Scientist: The target is a GIY-YIG domain-containing protein from Pseudomonadota: MWHLYLLECKGGAYYAGITNNLDARFKAHLDGKGAKFTRANPPLKVLVSKQYANRSEASIAEAQLKRLPRSEKLAFFER
The starting binder is an antibody Fv: VH: EVTLKESGPALVKPTQTLTLTCTFSGFSLSPSTIAGGWIRQPPGKALEWLANIDPISQKEYNPSLKNRLTISKDTSKNQVVLTMTNMDPVDTATYYCARVFADALSVWGQGTMVTVSS VL: DIQMTQSPSSLSASVGDRVTITCLASEDISGLLAWYQQKPGKAPKLLIYAASILKSGVPSRFSGSGSGTDYTLTISSLQPEDFATYYCQQYRGIPYTFGGGTKVEIK

Here is the predicted structure of the unmutated complex.
Amino acid sequence: MWHLYLLECKGGAYYAGITNNLDARFKAHLDGKGAKFTRANPPLKVLVSKQYANRSEASIAEAQLKRLPRSEKLAFFER
Amino acid sequence: EVTLKESGPALVKPTQTLTLTCTFSGFSLSPSTIAGGWIRQPPGKALEWLANIDPISQKEYNPSLKNRLTISKDTSKNQVVLTMTNMDPVDTATYYCARVFADALSVWGQGTMVTVSS
Amino acid sequence: DIQMTQSPSSLSASVGDRVTITCLASEDISGLLAWYQQKPGKAPKLLIYAASILKSGVPSRFSGSGSGTDYTLTISSLQPEDFATYYCQQYRGIPYTFGGGTKVEIK
């Protein structure tokens, strides 16, 4: 089971990613081991997540989400 | 869309502990992504936020009730559970659970009326 | 605690009217505001989140606006099913406080 997730980061920035273990991935971001962006903009919380059957479907969704402007990113997860 | 339903006692005596369960159904989210919250509404009065639990089980509580509230989730049953200790007649209200979506309350259960009296 | 002052507390309106409801926060909430509709005996229903984002399935006659401390819910052409009580809620900081509600009644 794969998750697409959106983090709220310091300063109100969003970070999107995919993972098969949401708890472990969030901890990695908190510890500064997740991504360059979240090392510079520490994560505050998981705002939303959505499940996908496999990595390929999650990756397609991640690409779609990343092309959206900030104002549309939350609404993507309602679908 | 997801459906939420509250369950628990309708009548509680003063000083007793209230336990309410919120069951999520009607969608294919895994138990690990459930995020829920609890809100109450005394008869004829405004809504009061009680607690939230997020997808990674981080918890937030109304500070005025913090020492009386515990929120948890049972990921195997798609449930979010609230306990509230030392109930008092002023706690009489309809209690709602809701799905937390980006910290807003996107879907609400029907509510359950809890009366606290002798 | 962030206080939410909602006005008016009630109003009477006719079908087709434009209705405006306001919420004033005691401090800047940076657009972290939701609007809910509640009919008698029913649970609240989310209309708008993040001050201006319409929840999927909510009619386009509902809109939200505002920034800082001042926020507005507008119903552009009131329909019979819109007679309800409306609540704002800030989620900038705990406790996530609600406004006192605005009851919209048939004139």
Where do they meet?

Colleague: Every structure and outcome here is computed, with no experimental check. HC and LC mark the binder's heavy and light chains, each numbered sequentially; other residues are the target's. On the target's strands, HC Pro55 rests against Val46, HC Ala102 pairs backbones with Leu47, and HC Glu60 and HC Asp103 form salt bridges with Lys45. On its helices, HC Ile56 reaches Leu22, Asp23 and Phe26, while HC Phe101 and LC Tyr49 together cover Leu74, Phe77 and Glu78.

Scientist: Is binding diminished in the variant with HC Ala102Phe and LC Ser56Glu?

Colleague: Yes, predicted binding is diminished. HC Ala102 touches Leu74 besides bonding to Leu47, and the LC Ser56 backbone hydrogen-bonds to Glu78. The variant cannot be placed reliably. Crowding by the ring or repulsion between glutamates could be responsible.

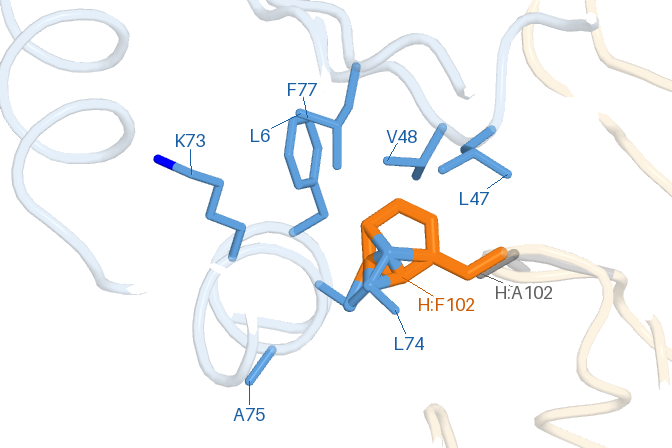
HC Ala102Phe near Leu47 and Leu74, with the old side chain gray, the new one orange and target residues blue. In every panel, a dashed line is a polar contact in that particular model; the discussion ignores those that don't recur across predictions.

Scientist: Which direction does affinity move with HC Phe101Lys?

Colleague: Downward, in the prediction. The phenylalanine lies against Val48, Phe77 and Glu78. The lysine's position is uncertain, but a charge probably suits this largely greasy patch poorly.

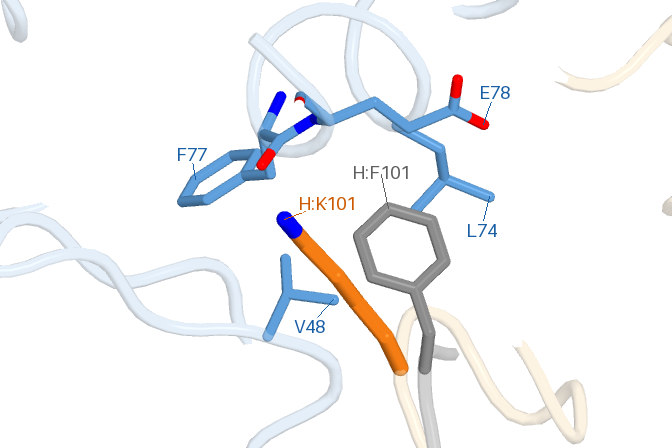
HC Phe101Lys laid onto the earlier design's pose, beside Val48, Phe77 and Glu78.

Scientist: Good or bad for binding: HC Thr33Glu?

Colleague: Bad, as modelled. The threonine only grazes His3, Ser49 and Gln51, and no dependable arrangement emerges for glutamate, so the contacts don't explain the loss.

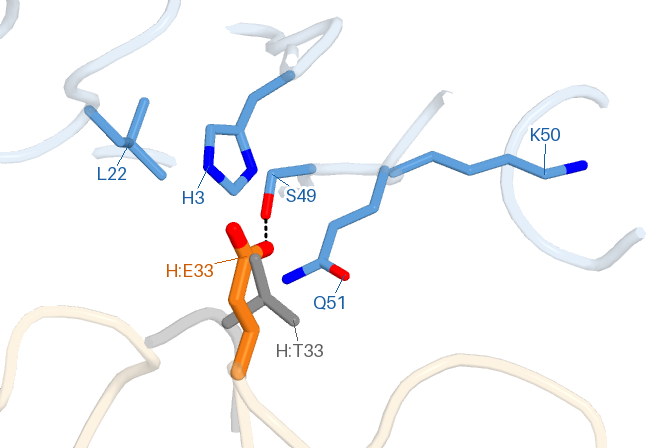
HC Thr33Glu near His3, Ser49 and Gln51.

Scientist: Do HC Ser32Ile and LC Tyr49Asn disrupt association with the target?

Colleague: Yes, predicted association is disrupted. HC Ser32 merely brushes His3 and Gln51, whereas LC Tyr49 covers Leu74 and Glu78 and hydrogen-bonds to the latter. Asparagine may be too short to do that, but the new geometry is unresolved and either mutation could contribute.

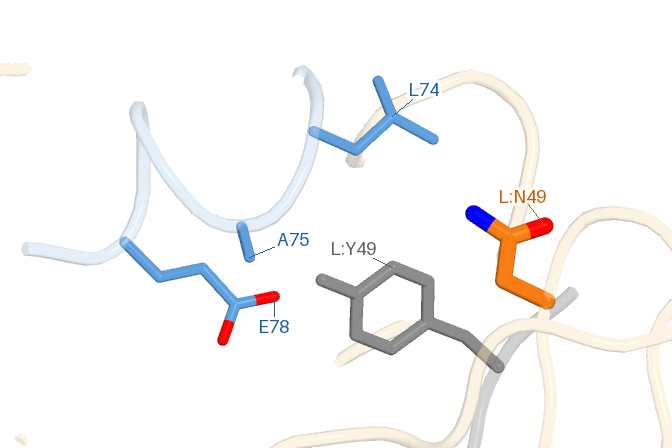
LC Tyr49Asn near Leu74, Ala75 and Glu78.

Scientist: Before I put HC Pro55Leu on the order sheet, does it hurt binding?

Colleague: No, it is predicted to help greatly, and this variant becomes the incumbent, the basis for further mutations. Proline touches Val46; leucine reaches Val48 too, plausibly burying more of the hydrophobic strand. Elsewhere, HC Ser32 gains a hydrogen bond to His3, LC Ile53 meets Leu74, and LC Ser56 settles against Glu78. The salt bridge from HC Glu60 to Lys45 is lost, so it seems dispensable.

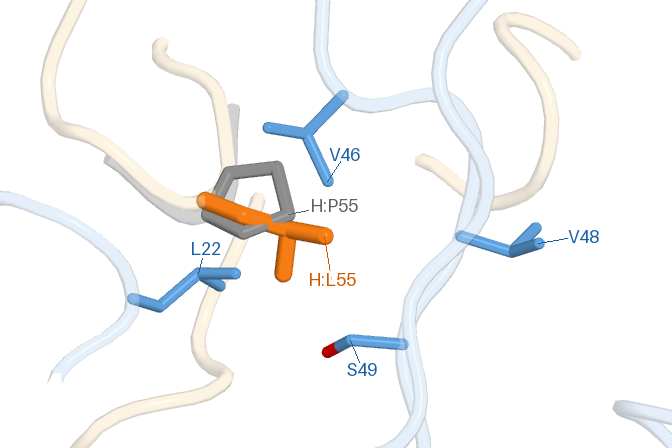
HC Pro55Leu near Val46, Val48 and Ser49.

Scientist: Do HC Asp103Tyr and LC Tyr49Lys undermine what the incumbent does well?

Colleague: Yes, they severely undermine predicted binding. HC Asp103 pairs with Lys45, despite the like charge of Glu8 nearby, and tyrosine cannot keep that salt bridge. The LC Tyr49 ring over Leu74 and Glu78 goes too. Without a trustworthy structure, I can't divide the blame.

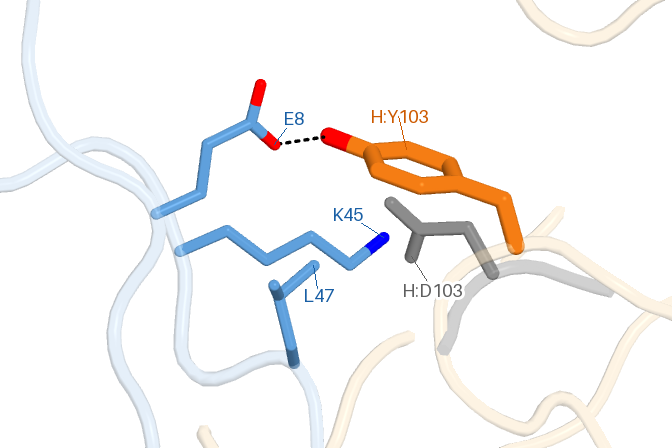
HC Asp103Tyr near Glu8, Lys45 and Leu47.

Scientist: Is binding diminished with HC Ile56Tyr?

Colleague: Yes, sharply, by the prediction. Isoleucine nestles among Leu22, Asp23, Phe26 and Val46. The tyrosine variant finds no convincing fit, perhaps because the space cannot accommodate a long, rigid ring.

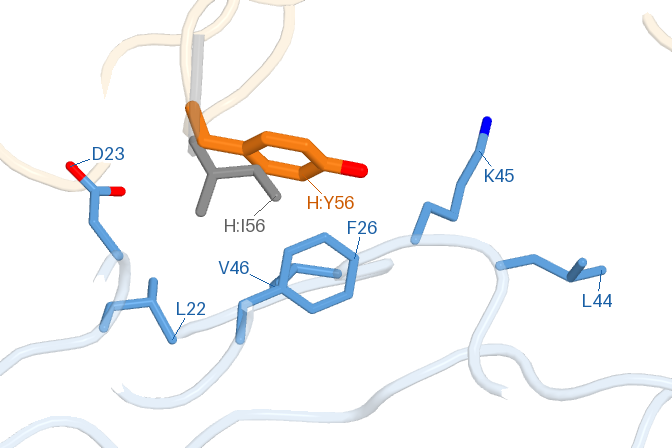
HC Ile56Tyr near Leu22, Asp23, Phe26 and Val46.

Scientist: Which way does affinity move with HC Ser32Gly and HC Gln58Phe?

Colleague: Computed affinity moves far downward. In the incumbent, HC Ser32 hydrogen-bonds to His3 and Gln51, while HC Gln58 skims Phe26 and Leu44. Neither replacement keeps a consistent contact. Glycine may cost polar bonds and loosen the loop, though this round doesn't isolate it.

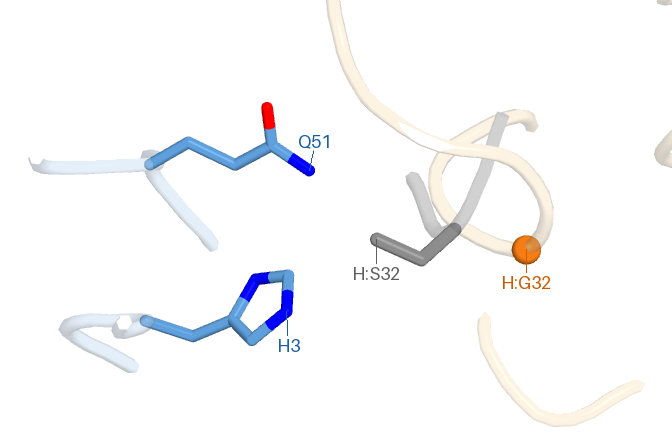
HC Ser32Gly near His3 and Gln51.

Scientist: HC Phe101Gln with LC Ile53Asn: good or bad?

Colleague: Very bad for expected binding. Polar amides replace the ring against Val48, Phe77 and Glu78 and the isoleucine against Leu74. Where they would sit is unclear, but the result agrees with HC Phe101Lys in suggesting that this patch prefers nonpolar partners.

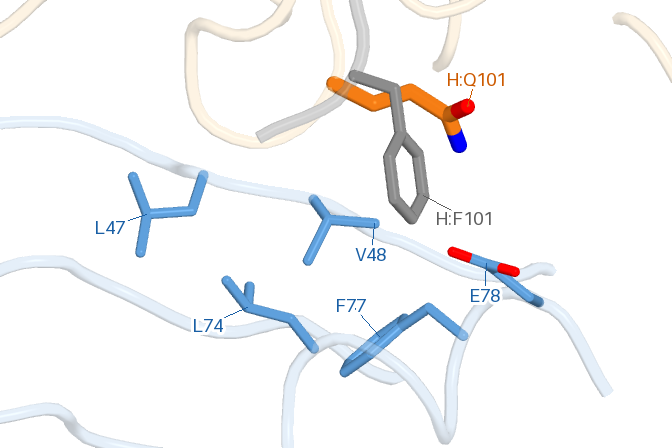
HC Phe101Gln near Val48, Leu74, Phe77 and Glu78.

Scientist: Do HC Ile56Trp and LC Lys55His disrupt association?

Colleague: Yes, modelled association is badly disrupted. Tryptophan retains Phe26 and Val46 but loses Leu22 and Asp23. LC His55 hydrogen-bonds to Glu78, which the lysine hardly reached, yet that doesn't rescue the pair. As with tyrosine, I suspect a large ring fits HC position 56 poorly.

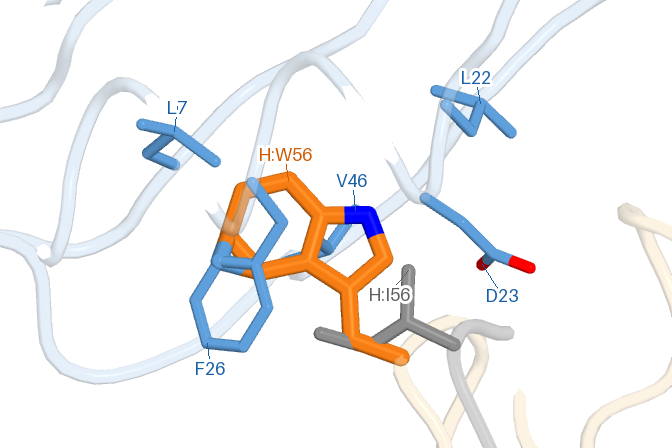
HC Ile56Trp near Leu22, Asp23, Phe26 and Val46.

Scientist: Before I order LC Tyr49Arg, does it hurt binding?

Colleague: Yes, predicted binding suffers heavily. Arginine might look like a partner for Glu78, but no reliable pose supports that. Tyrosine offers both a ring against Leu74 and a hydrogen bond to Glu78. This mutation stands alone, so it is the clearest sign that the combination matters.

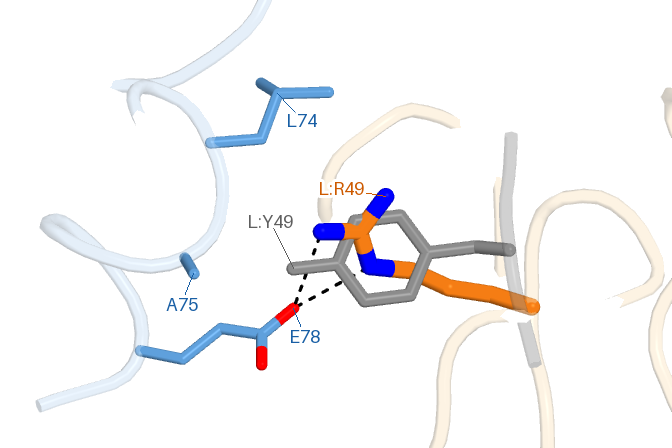
LC Tyr49Arg near Leu74, Ala75 and Glu78.

Scientist: Do HC Ala102Arg and LC Ser56Asp undermine the incumbent?

Colleague: Yes, computed binding is far weaker. HC Ala102 sits close against Leu47 and Leu74, and LC Ser56 against Glu78. The new contacts can't be assigned, but the first round also combined bulk and an acid at these positions, so crowding and repulsion both remain suspects.

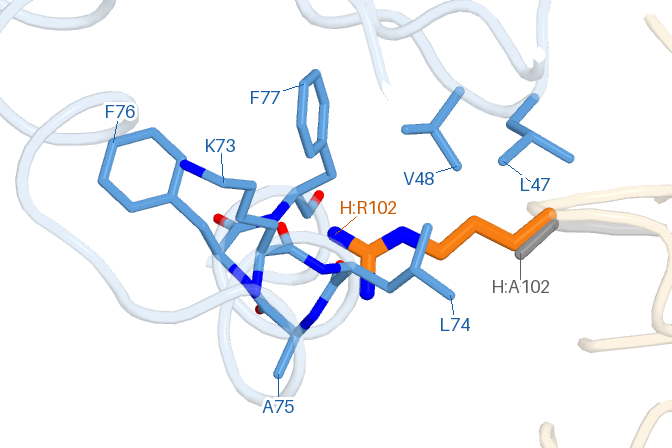
HC Ala102Arg laid onto the earlier design's pose, beside Leu47 and Leu74.

Scientist: Is binding diminished with HC Ser32Asn and HC Leu55Pro?

Colleague: Yes, greatly, the prediction says. This removes the serine bonded to His3 and Gln51 and the leucine spanning Val46 and Val48, leaving the binding geometry in doubt. Since leucine alone helped so much, returning to proline probably explains a good part of the drop.

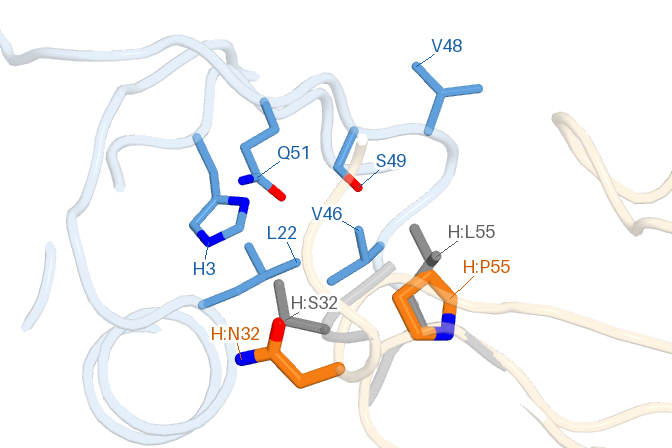
HC Leu55Pro and HC Ser32Asn near His3, Val46, Val48 and Gln51.

Scientist: Which direction does affinity move with HC Ile56Val and LC Tyr96Arg?

Colleague: Upward, as predicted, making this the incumbent. Valine keeps Leu22, Phe26 and Val46 while giving up Asp23, and HC Gln58 now leans on Phe26. LC Tyr96 scarcely met Lys45; arginine puts a like charge near it, which is normally unfavorable. The contacts don't clearly explain the gain, and neither mutation can claim it alone.

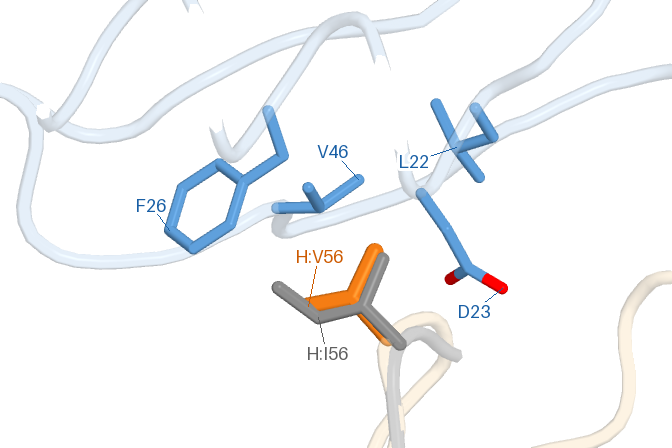
HC Ile56Val near Leu22, Asp23, Phe26 and Val46.

Scientist: Good or bad for binding: HC Thr33Tyr with HC Val56Ile?

Colleague: Good, in the prediction, and both join the incumbent. Threonine only brushed Leu22 and Gln51. Tyrosine lies against His3 and Leu22, hydrogen-bonding to the Leu22 backbone and to Asp23, while isoleucine recovers its own Asp23 contact. HC Leu29 now meets Gln51 and Tyr52, and the HC Ser30 backbone bonds to Gln51. HC Ser32 loses its earlier bond to Gln51, and HC Gln58 leaves Phe26. A ring with a hydroxyl seems well suited to this mixed surface, though the two mutations aren't separated.

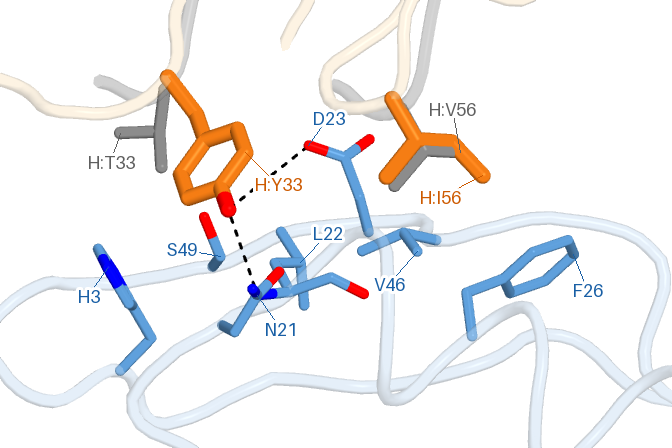
HC Val56Ile and HC Thr33Tyr near His3, Leu22, Asp23 and Phe26.

Scientist: Which design comes out best overall?

Colleague: That one, with predicted binding far better than the start. It carries HC Thr33Tyr, HC Pro55Leu and LC Tyr96Arg: VH: EVTLKESGPALVKPTQTLTLTCTFSGFSLSPSYIAGGWIRQPPGKALEWLANIDLISQKEYNPSLKNRLTISKDTSKNQVVLTMTNMDPVDTATYYCARVFADALSVWGQGTMVTVSS VL: DIQMTQSPSSLSASVGDRVTITCLASEDISGLLAWYQQKPGKAPKLLIYAASILKSGVPSRFSGSGSGTDYTLTISSLQPEDFATYYCQQYRGIPRTFGGGTKVEIK

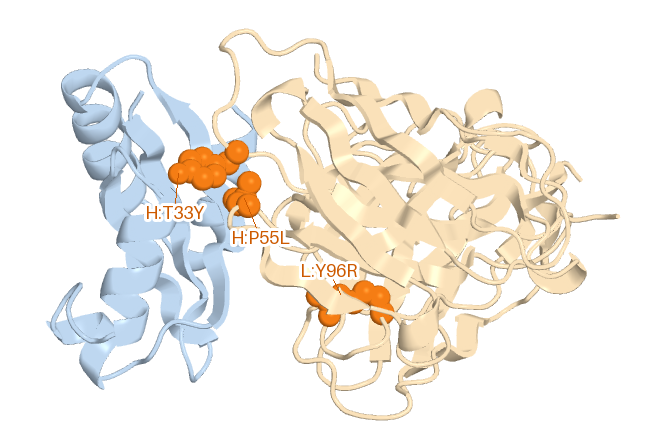
The whole final complex, with the target pale blue, the binder pale orange and side chains that differ from the start as orange spheres.

Scientist: So what does this target want from a binder?

Colleague: The predictions favor hydrophobic cover of its strand and neighboring helices: leucine at HC 55 over Val46 and Val48, isoleucine or valine at HC 56 beside Leu22 and Phe26, and phenylalanine at HC 101 against Phe77. Where greasy and polar groups adjoin, they favor tyrosine, at LC 49 and, less certainly, HC 33.

Paired mutations also support keeping small HC Ala102 against Leu47, acidic HC Asp103 by Lys45, nonpolar LC Ile53 on Leu74, and serines at HC 32 and LC 56. The contribution of LC Arg96 remains unclear. The predictions argue against proline at HC 55, large rings at HC 56, glutamate at HC 33, polar or charged replacements for HC Phe101 or LC Tyr49, and bulk at HC 102 combined with an acid at LC 56.